Q: What is the target, and how does the starting design sit on it?

A: The target is a cupin from a Chloroflexota bacterium, and cupins are a large family of proteins built around a small β-barrel. The binder is an 82-residue minibinder. Everything said here about structure or binding is computed from predicted models, and nothing has been measured.

Target sequence: MEAYNFLQNVFSSEQELPSDSILSRTLMQNDDMRVILFQFAPGQELSEHTASKPAILHFLSGTARVTLGEDAKSANPNTFIYMQPHLPHSILAETQVAMLLIMLEKGK

Starting design: MRKLSVKELIDLLKKKAKRVEVEEEEGYIIYTFIEYGDYDVEIDLDTEYESGLVFIKDKNGNSILVKTLNEEDNRYVVEKLQ

The predicted pose of the binder on its target:
């Protein structure tokens, strides 16, 4: 096990996505967290759902419409969202979107 | 295509996967359905709300489809796995 993870570039804007897809790739996972890159084709949606762990969404490119509980927000590059466990949320890509999901393990 | 409950999706995947791995802790379950045809399938489930995500993974571990785990979206997962 290395003392660190170093990823120079987590995604390429030149990557073509299937037009009706949401893709993901686990960038790292350990006892503290799981980091996943999501890539949405335009118009794709992760409809309302919950997760049992605290999570961070960090938008790297594109724009999306997000719901956080009962609130609707626009997400742009560099938008950062922290969510407590069980917060209902959805993500609708308005353009092609690249986003990090960072799921935190309890107790640290 | 008809709606498919979370339980029905899990049962369907269990029937055809070569192996099922389950990671269960308080408040969540992760199912990994190994060798469901050409794919692996992962379900991350918040058990308090019966809610979460389903990932269809290729043999390199990259997801080719991600959907919200619900009756409306579960049908797209089945369609992709056909």
């Amino acid at each position: 096990m290395e003392a660190y993870n170093f990823l120079q570039n987590v995604f390429s804007s030149e990557q073509e996505l299937p037009s009706d897809s949401i893709l993901s790739r686990t960038l790292m996972q350990n006892d503290d967290m799981r980091v996943i890159l999501f890539q949405f084709a335009p118009g794709q949606e992760l409809s309302e759902h919950t997760a049992s762990k605290p999570a961070i969404l960090h938008f790297l490119s594109g724009t999306a419409r997000v719901t956080l509980g009962e609130d609707a927000k626009s997400a742009n590059p560099n938008t950062f969202i922290y969510m407590q466990p069980h917060l209902p949320h959805s993500i609708l890509a308005e353009t092609q979107v690249a986003m990090l999901l960072i799921m935190l393990e309890k107790g640290k | 295509m008809r709606k498919l409950s979370v339980k029905e999706l899990i049962d369907l995947l269990k029937k055809k996967a070569k192996r099922v791995e389950v990671e269960e802790e308080e408040g969540y379950i992760i199912y990994t359905f190994i060798e469901y045809g050409d794919y692996d399938v992962e379900i991350d489930l918040d058990t308090e709300y019966e809610s979460g995500l389903v990932f269809i993974k290729d043999k390199n571990g990259n997801s080719i489809l991600v959907k919200t785990l619900n009756e409306e979206d579960n049908r797209y997962v089945v369609e992709k796995l056909q």

The binder meets the target mostly through its β-strands. In the middle, the binder's L53 lies against the target's L46 and H49, and F55 covers F38. To one side, E42 and D44 form salt bridges with the target's R34. D46 hydrogen-bonds to T50 and H86 and lies against A51 and S52, while E48 and Y49 also reach H86. Along the far edge strand, S63 and V66 pair backbone to backbone with the target's S24 and I22, N62 rests on R25, and T68, N70 and D73 hydrogen-bond to S47. Near the target's K53 sits the binder's Y28, and E25 lies uncomfortably close to E105, which carries the same charge.

Q: What happens when the central leucine becomes histidine, L53H?

A: This design is expected to be a much weaker binder, so the parent stays as it is. L53 touches the target's L46 and H49, and H53 still touches both. Nearby, D46 trades its hydrogen bonds with T50 and H86 for new ones to S52. Histidine is more polar than leucine, which probably makes it a poorer neighbor for the greasy L46.

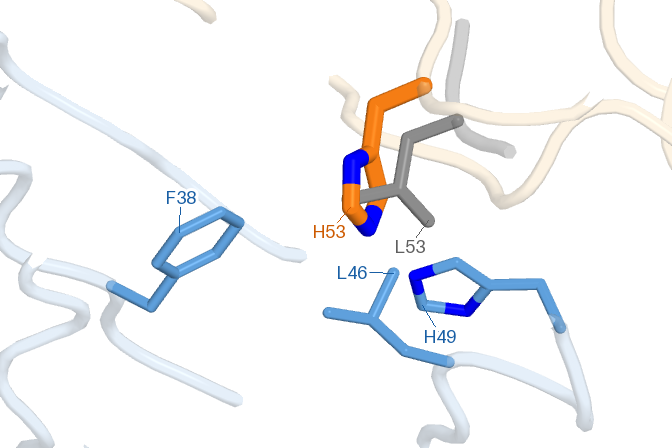
L53H on the binder, with the old side chain in gray, the new one in orange and the target's F38, L46 and H49 in blue. In every panel, a dashed line is a polar contact in that particular model; some don't hold up in repeat predictions, and the text doesn't count them.

Q: What do D46E, N62I and T68I do together?

A: Predicted binding is much weaker, and the parent is kept. In the parent, D46 bonds to the target's T50 and H86, N62 rests on R25, and T68 bonds to the backbone of S47 and touches H49. The model does not place the edited residues reliably, so there are no new contacts to compare. Two of the edits swap polar side chains for greasy ones, which may suit R25 and S47 poorly, but the three effects cannot be separated.

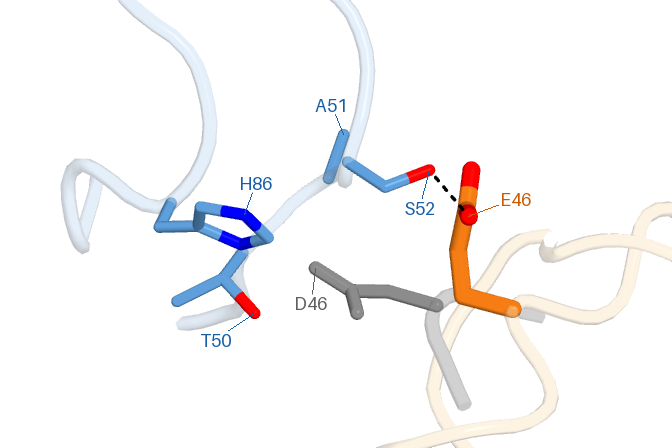
D46E on the binder, beside the target's T50, A51, S52 and H86.

Q: What does the single edit Y28E change?

A: The design is expected to be a stronger binder, and E28 is carried forward in the new parent. Y28 lies against the target's K53 and hydrogen-bonds to it. E28 stays against K53 but holds it with a salt bridge instead. A negative side chain facing a positive lysine is a likely reason for the gain, since little else moves.

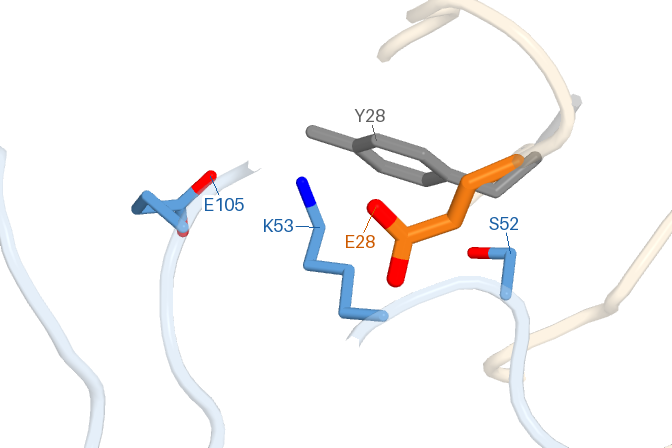
Y28E on the binder, near the target's S52, K53 and E105.

Q: How does the parent take L53I, F55E and N62D?

A: It takes them badly: predicted binding is weaker, and the parent is unchanged. I53 keeps the contacts with the target's L46 and H49, and D62 still rests on R25. F55, however, lies against F38, while E55 leaves it and hydrogen-bonds to S24. The salt bridge from D44 to R34 also disappears. Putting a charged side chain where an aromatic one met F38 may be part of the cost, though the edits came as a set.

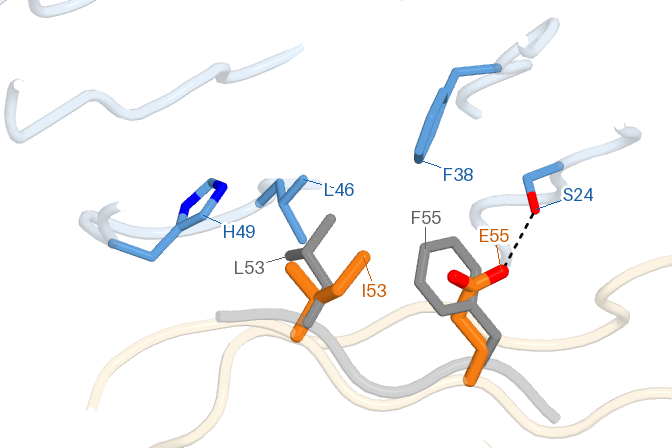
L53I and F55E on the binder, with the target's S24, F38, L46 and H49.

Q: What follows from E28V, D46H and S63D?

A: A much weaker binder is predicted, and the parent stands. E28 has its salt bridge with the target's K53, D46 its bonds to T50 and H86, and S63 its pairing with S24. The edited residues have no dependable placement in the model, so their new contacts are unknown. Valine cannot offer K53 a charge, which may contribute, but no single edit can be blamed.

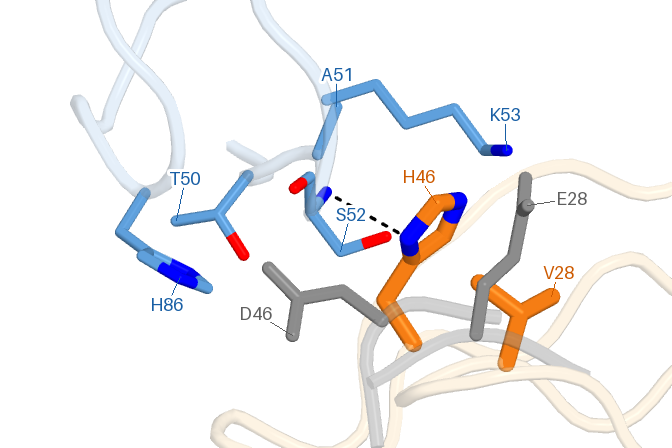
D46H and E28V on the binder, around the target's T50, A51, S52, K53 and H86.

Q: And I30D, S63Y and I64V?

A: Here too the design is expected to be a much weaker binder, and it is not carried forward. I30 only grazes the target's R34, whereas D30 hydrogen-bonds to S52. S63 pairs with S24 through both backbone and side chain, but Y63 merely rests on it. I64 makes slight contacts that V64 loses, and E25 and E28 both lose their salt bridges with K53. Tyrosine is far bulkier than serine, so it may crowd the strand pairing at S24.

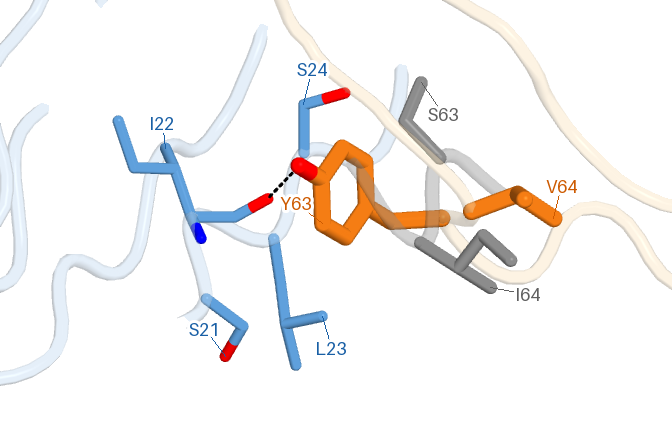
S63Y and I64V on the binder, facing the target's S21, I22, L23 and S24.

Q: What is the effect of E28Q, E42H and L53V?

A: Predicted binding is weaker, so the parent remains. Q28 still lies against the target's K53 but gives up the salt bridge that E28 has. E42 is bridged to R34, and H42 makes no lasting contact. V53 keeps L46 and H49, while V66 loses its touch on F38. The loss of two negative charges facing positive target residues is a plausible cause, although L53V could also play a part.

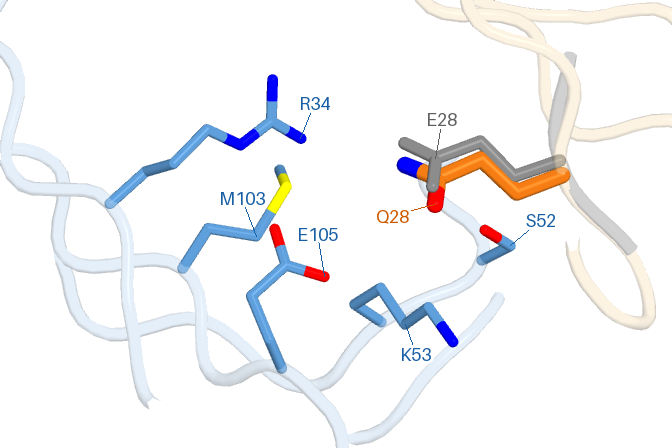
E28Q on the binder, near the target's R34, S52, K53, M103 and E105.

Q: What do D44K, I64M and L65A do?

A: This design is expected to be a weaker binder, and the parent is kept. D44 forms a salt bridge with the target's R34, and K44 puts a second positive charge beside it. I64 and M64 make the same slight contacts with S21, I22 and L23. A65 keeps only a light touch on I22, where L65 also grazes D20. Repulsion between K44 and R34 is the likeliest problem, but this is not tested alone.

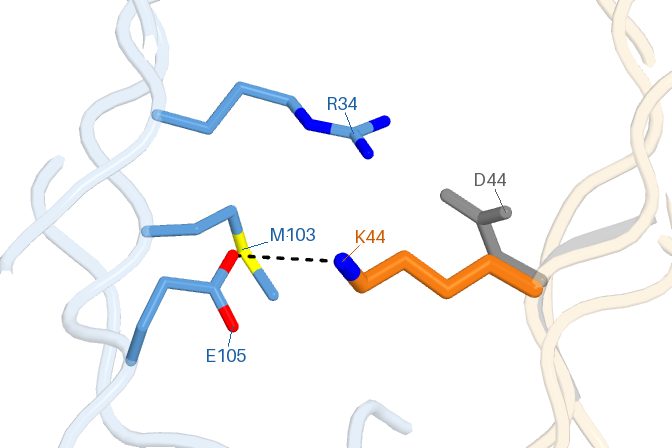
D44K on the binder, with the target's R34, M103 and E105.

Q: What changes with G27D, N62D and L65H?

A: Predicted binding is stronger, and all three edits pass into the new parent. G27 only brushes the target's S52, but D27 hydrogen-bonds to H86 and forms a salt bridge with K106. D62 rests on R25 as N62 does, and H65 makes only light contacts, as L65 does. Elsewhere, the binder's K80 gains a salt bridge with D20. D27 meeting the positive K106 probably helps, though the credit belongs to the set.

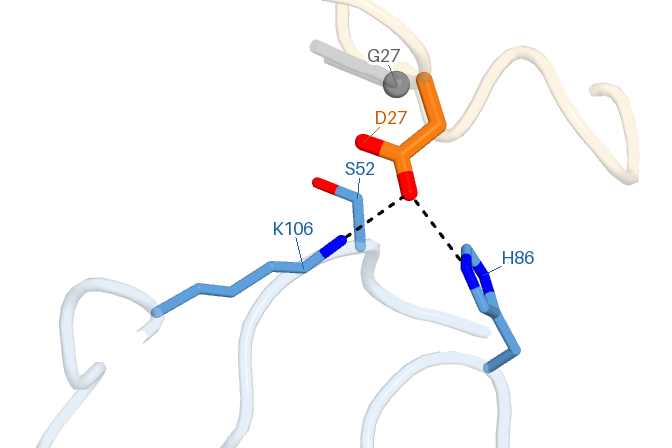
G27D on the binder, beside the target's S52, H86 and K106.

Q: How do D46E, Y49W and N70H fare?

A: The design is expected to be a weaker binder, and the parent does not change. E46 keeps the hydrogen bonds that D46 makes to the target's T50 and H86. Y49 touches both T50 and H86, and W49 touches only T50. N70 hydrogen-bonds to S47, while H70 just grazes it. Losing that polar link to S47 may hurt, but the three edits cannot be told apart.

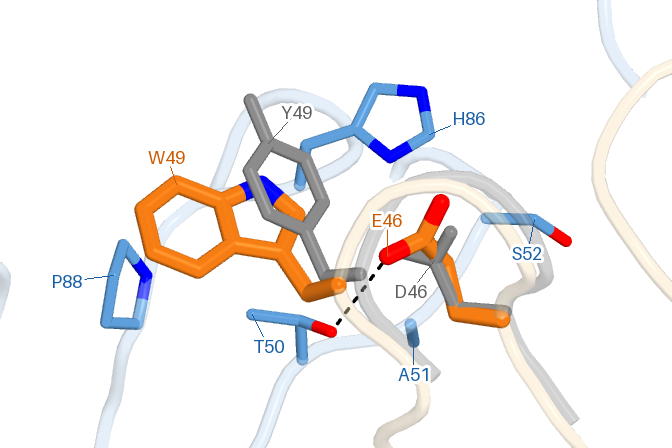
D46E and Y49W on the binder, around the target's T50, A51, S52, H86 and P88.

Q: What does Y49E do by itself?

A: Predicted binding is about the same, so this edit is not carried forward. Y49 lies against the target's T50 and H86, and E49 keeps T50 but leaves H86. In return, the neighboring E48 hydrogen-bonds to H86 and S51 comes up against T50. Those new contacts may make up for the lost one.

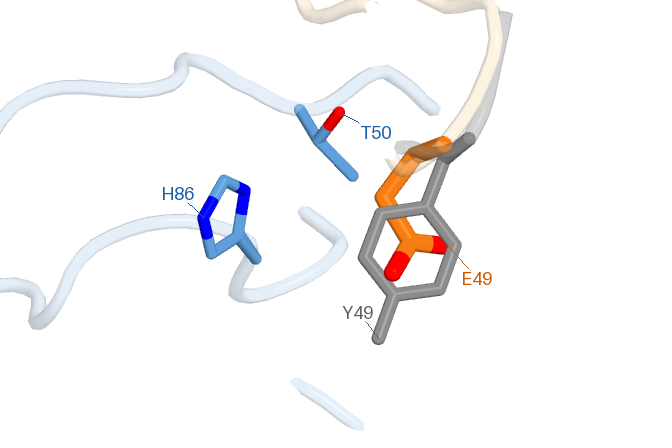
Y49E on the binder, with the target's T50 and H86.

Q: What comes of L53Y, D62P and K67A?

A: A much weaker binder is predicted, and the parent stays. Y53 keeps L46 and H49 and even adds a hydrogen bond to H49. D62 rests on the target's R25, while P62 shifts to L23. K67 has slight contacts with Q44 and L46, and A67 has none. Away from the edits, D27 lets go of H86 and E42 of R34. Proline carries no charge to match R25, which may matter, but the contacts do not settle which edit does the harm.

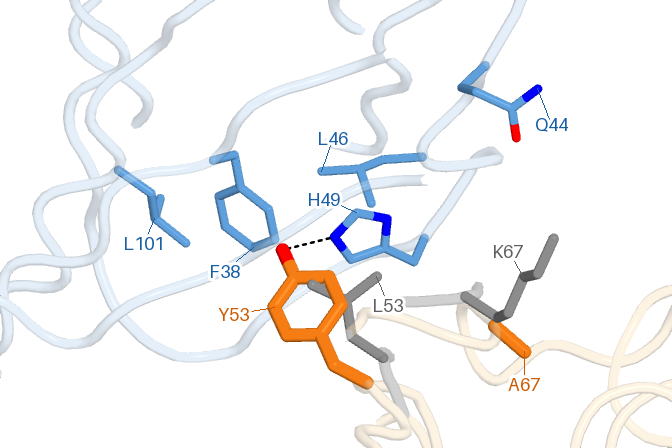
L53Y and K67A on the binder, near the target's F38, Q44, L46, H49 and L101.

Q: What about E28R, E42A and H65L?

A: Predicted binding is essentially unchanged, and the parent is kept. E28 bridges to the target's K53. R28 sits close to the like-charged K53 and R34 but forms a salt bridge with E105. A42 drops E42's bridge to R34, and L65 touches only I22, lightly. D27 also loses K106, and K80 loses D20. The new pairing with the negative E105 may offset some of these losses.

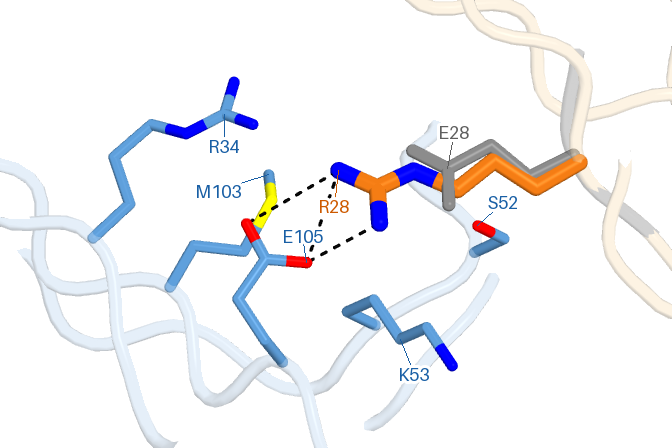
E28R on the binder, among the target's R34, S52, K53, M103 and E105.

Q: What do D27S, L53Q and F55Q do?

A: The design is expected to be a much weaker binder, and the parent holds. D27 has its bonds to the target's H86 and K106, and S27 has no lasting contact. L53 lies on L46 and H49, but Q53 only hydrogen-bonds to H49. F55 lies on F38, but Q55 bonds to S24 instead. The salt bridges from E28 to K53 and from E42 to R34 go too. Polar side chains probably leave the greasy L46 and F38 poorly covered.

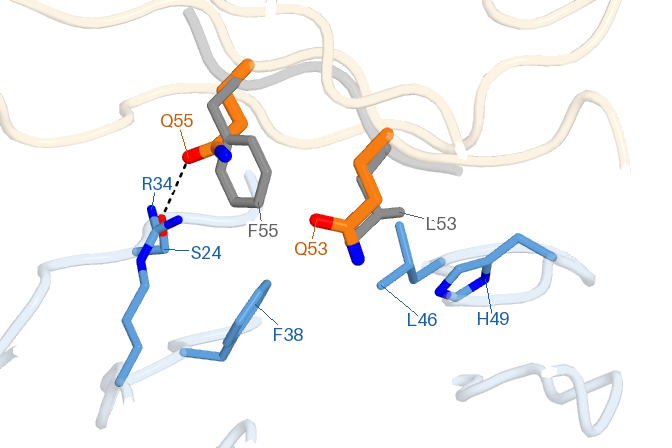
L53Q and F55Q on the binder, with the target's S24, R34, F38, L46 and H49.

Q: What is the result of V6I, K67A and Y76K?

A: This design is expected to be a stronger binder, and all three edits enter the new parent. Residues 6 and 76 have no lasting contact with the target before or after. K67 grazes Q44 and L46, and A67 grazes only L46. Elsewhere, E28 gains a hydrogen bond to the target's S52, E48 one to H86 and H65 one to S21, while F55 loses F38. The edited residues themselves do not explain the gain.

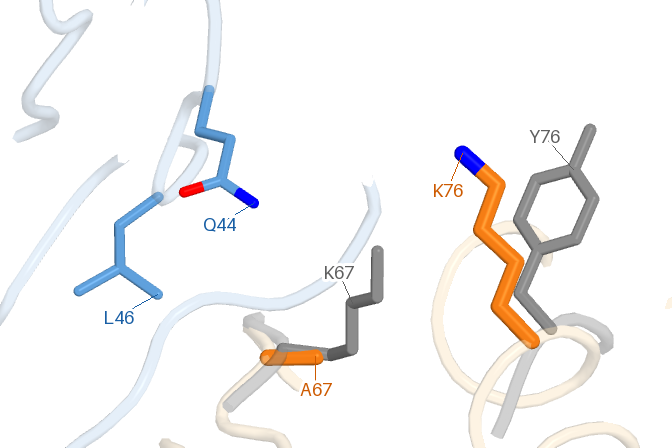
K67A and Y76K on the binder, with the target's Q44 and L46.

Q: How does the parent respond to Y49L, L53G and V66A?

A: Predicted binding is much weaker, and the parent is unchanged. L49 keeps the target's H86 and adds T50. G53 loses both L46 and H49, which L53 covers. A66 keeps its backbone pairing with I22 but no longer reaches F38, although F55 now does. Glycine has no side chain to cover L46, a likely contributor in a set that cannot be split.

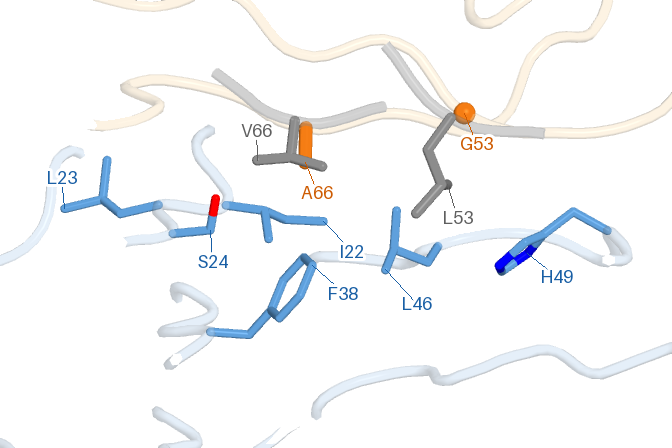
V66A and L53G on the binder, facing the target's I22, L23, S24, F38, L46 and H49.

Q: What does S63K do on its own?

A: It is expected to make a much weaker binder, and the parent is retained. S63 pairs with the target's S24 through its backbone and adds a further hydrogen bond. K63 keeps the backbone pairing and bonds to T26, but loses that extra bond and comes close to R34. Around it, L53 leaves L46 and D62 leaves R25. Bringing a positive charge toward the positive R34 is probably unfavorable.

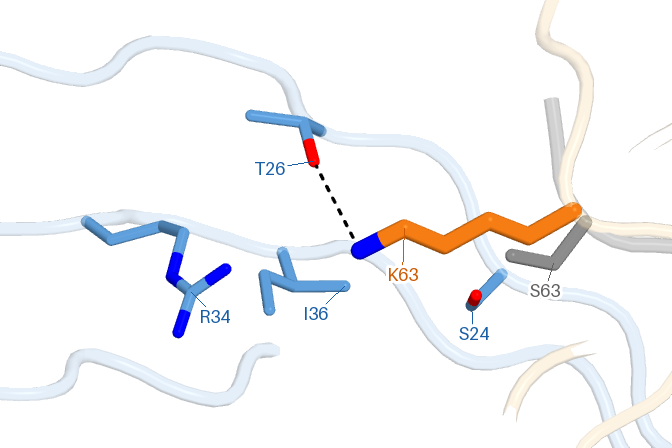
S63K on the binder, near the target's S24, T26, R34 and I36.

Q: Which design is the overall best?

A: It is the parent carrying V6I, G27D, Y28E, N62D, L65H, K67A and Y76K, and it is predicted to bind much more strongly than the starting design.

Final design: MRKLSIKELIDLLKKKAKRVEVEEEEDEIIYTFIEYGDYDVEIDLDTEYESGLVFIKDKNGDSIHVATLNEEDNRKVVEKLQ

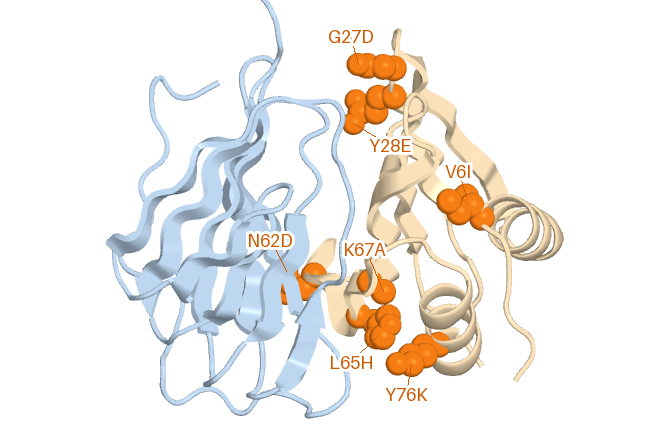
The whole final complex, with the target in pale blue, the binder in pale orange and the side chains that differ from the start shown as orange spheres.

Q: What does this target want from a binder?

A: The predictions favor a greasy center with matched charges around it. Position 53, over the target's L46 and H49, favors leucine. Histidine alone is predicted to be much worse there, and isoleucine, valine, tyrosine, glutamine and glycine all appear in weaker sets. Position 55 probably also favors an aromatic side chain near F38, though its polar replacements were never tried alone.

Position 63, beside S24, favors a small serine. Lysine alone costs a great deal, and aspartate and tyrosine occur only in much weaker sets.

Around K53, R34, K106 and R25, the target offers positive charge, and acidic side chains suit it. The clearest case is glutamate at 28, which helps by itself. Aspartate at 27 arrives in a stronger set and is lost in a much weaker one, so it is favored with less certainty. Acids at 42 and 44 pair with R34, and lysine at 44 is best avoided. These charges are not all indispensable, since E28R with E42A and H65L leaves predicted binding about level.

Aspartate at 46 is the safer choice near T50 and H86, because glutamate and histidine appear only in weaker sets. Polar residues at 68 and 70 suit S47, again without a test of either alone. Position 49 looks more forgiving, as glutamate there changes little. The gain that comes with the edits at 6, 67 and 76 remains unexplained, so it is better kept as a set than turned into a rule.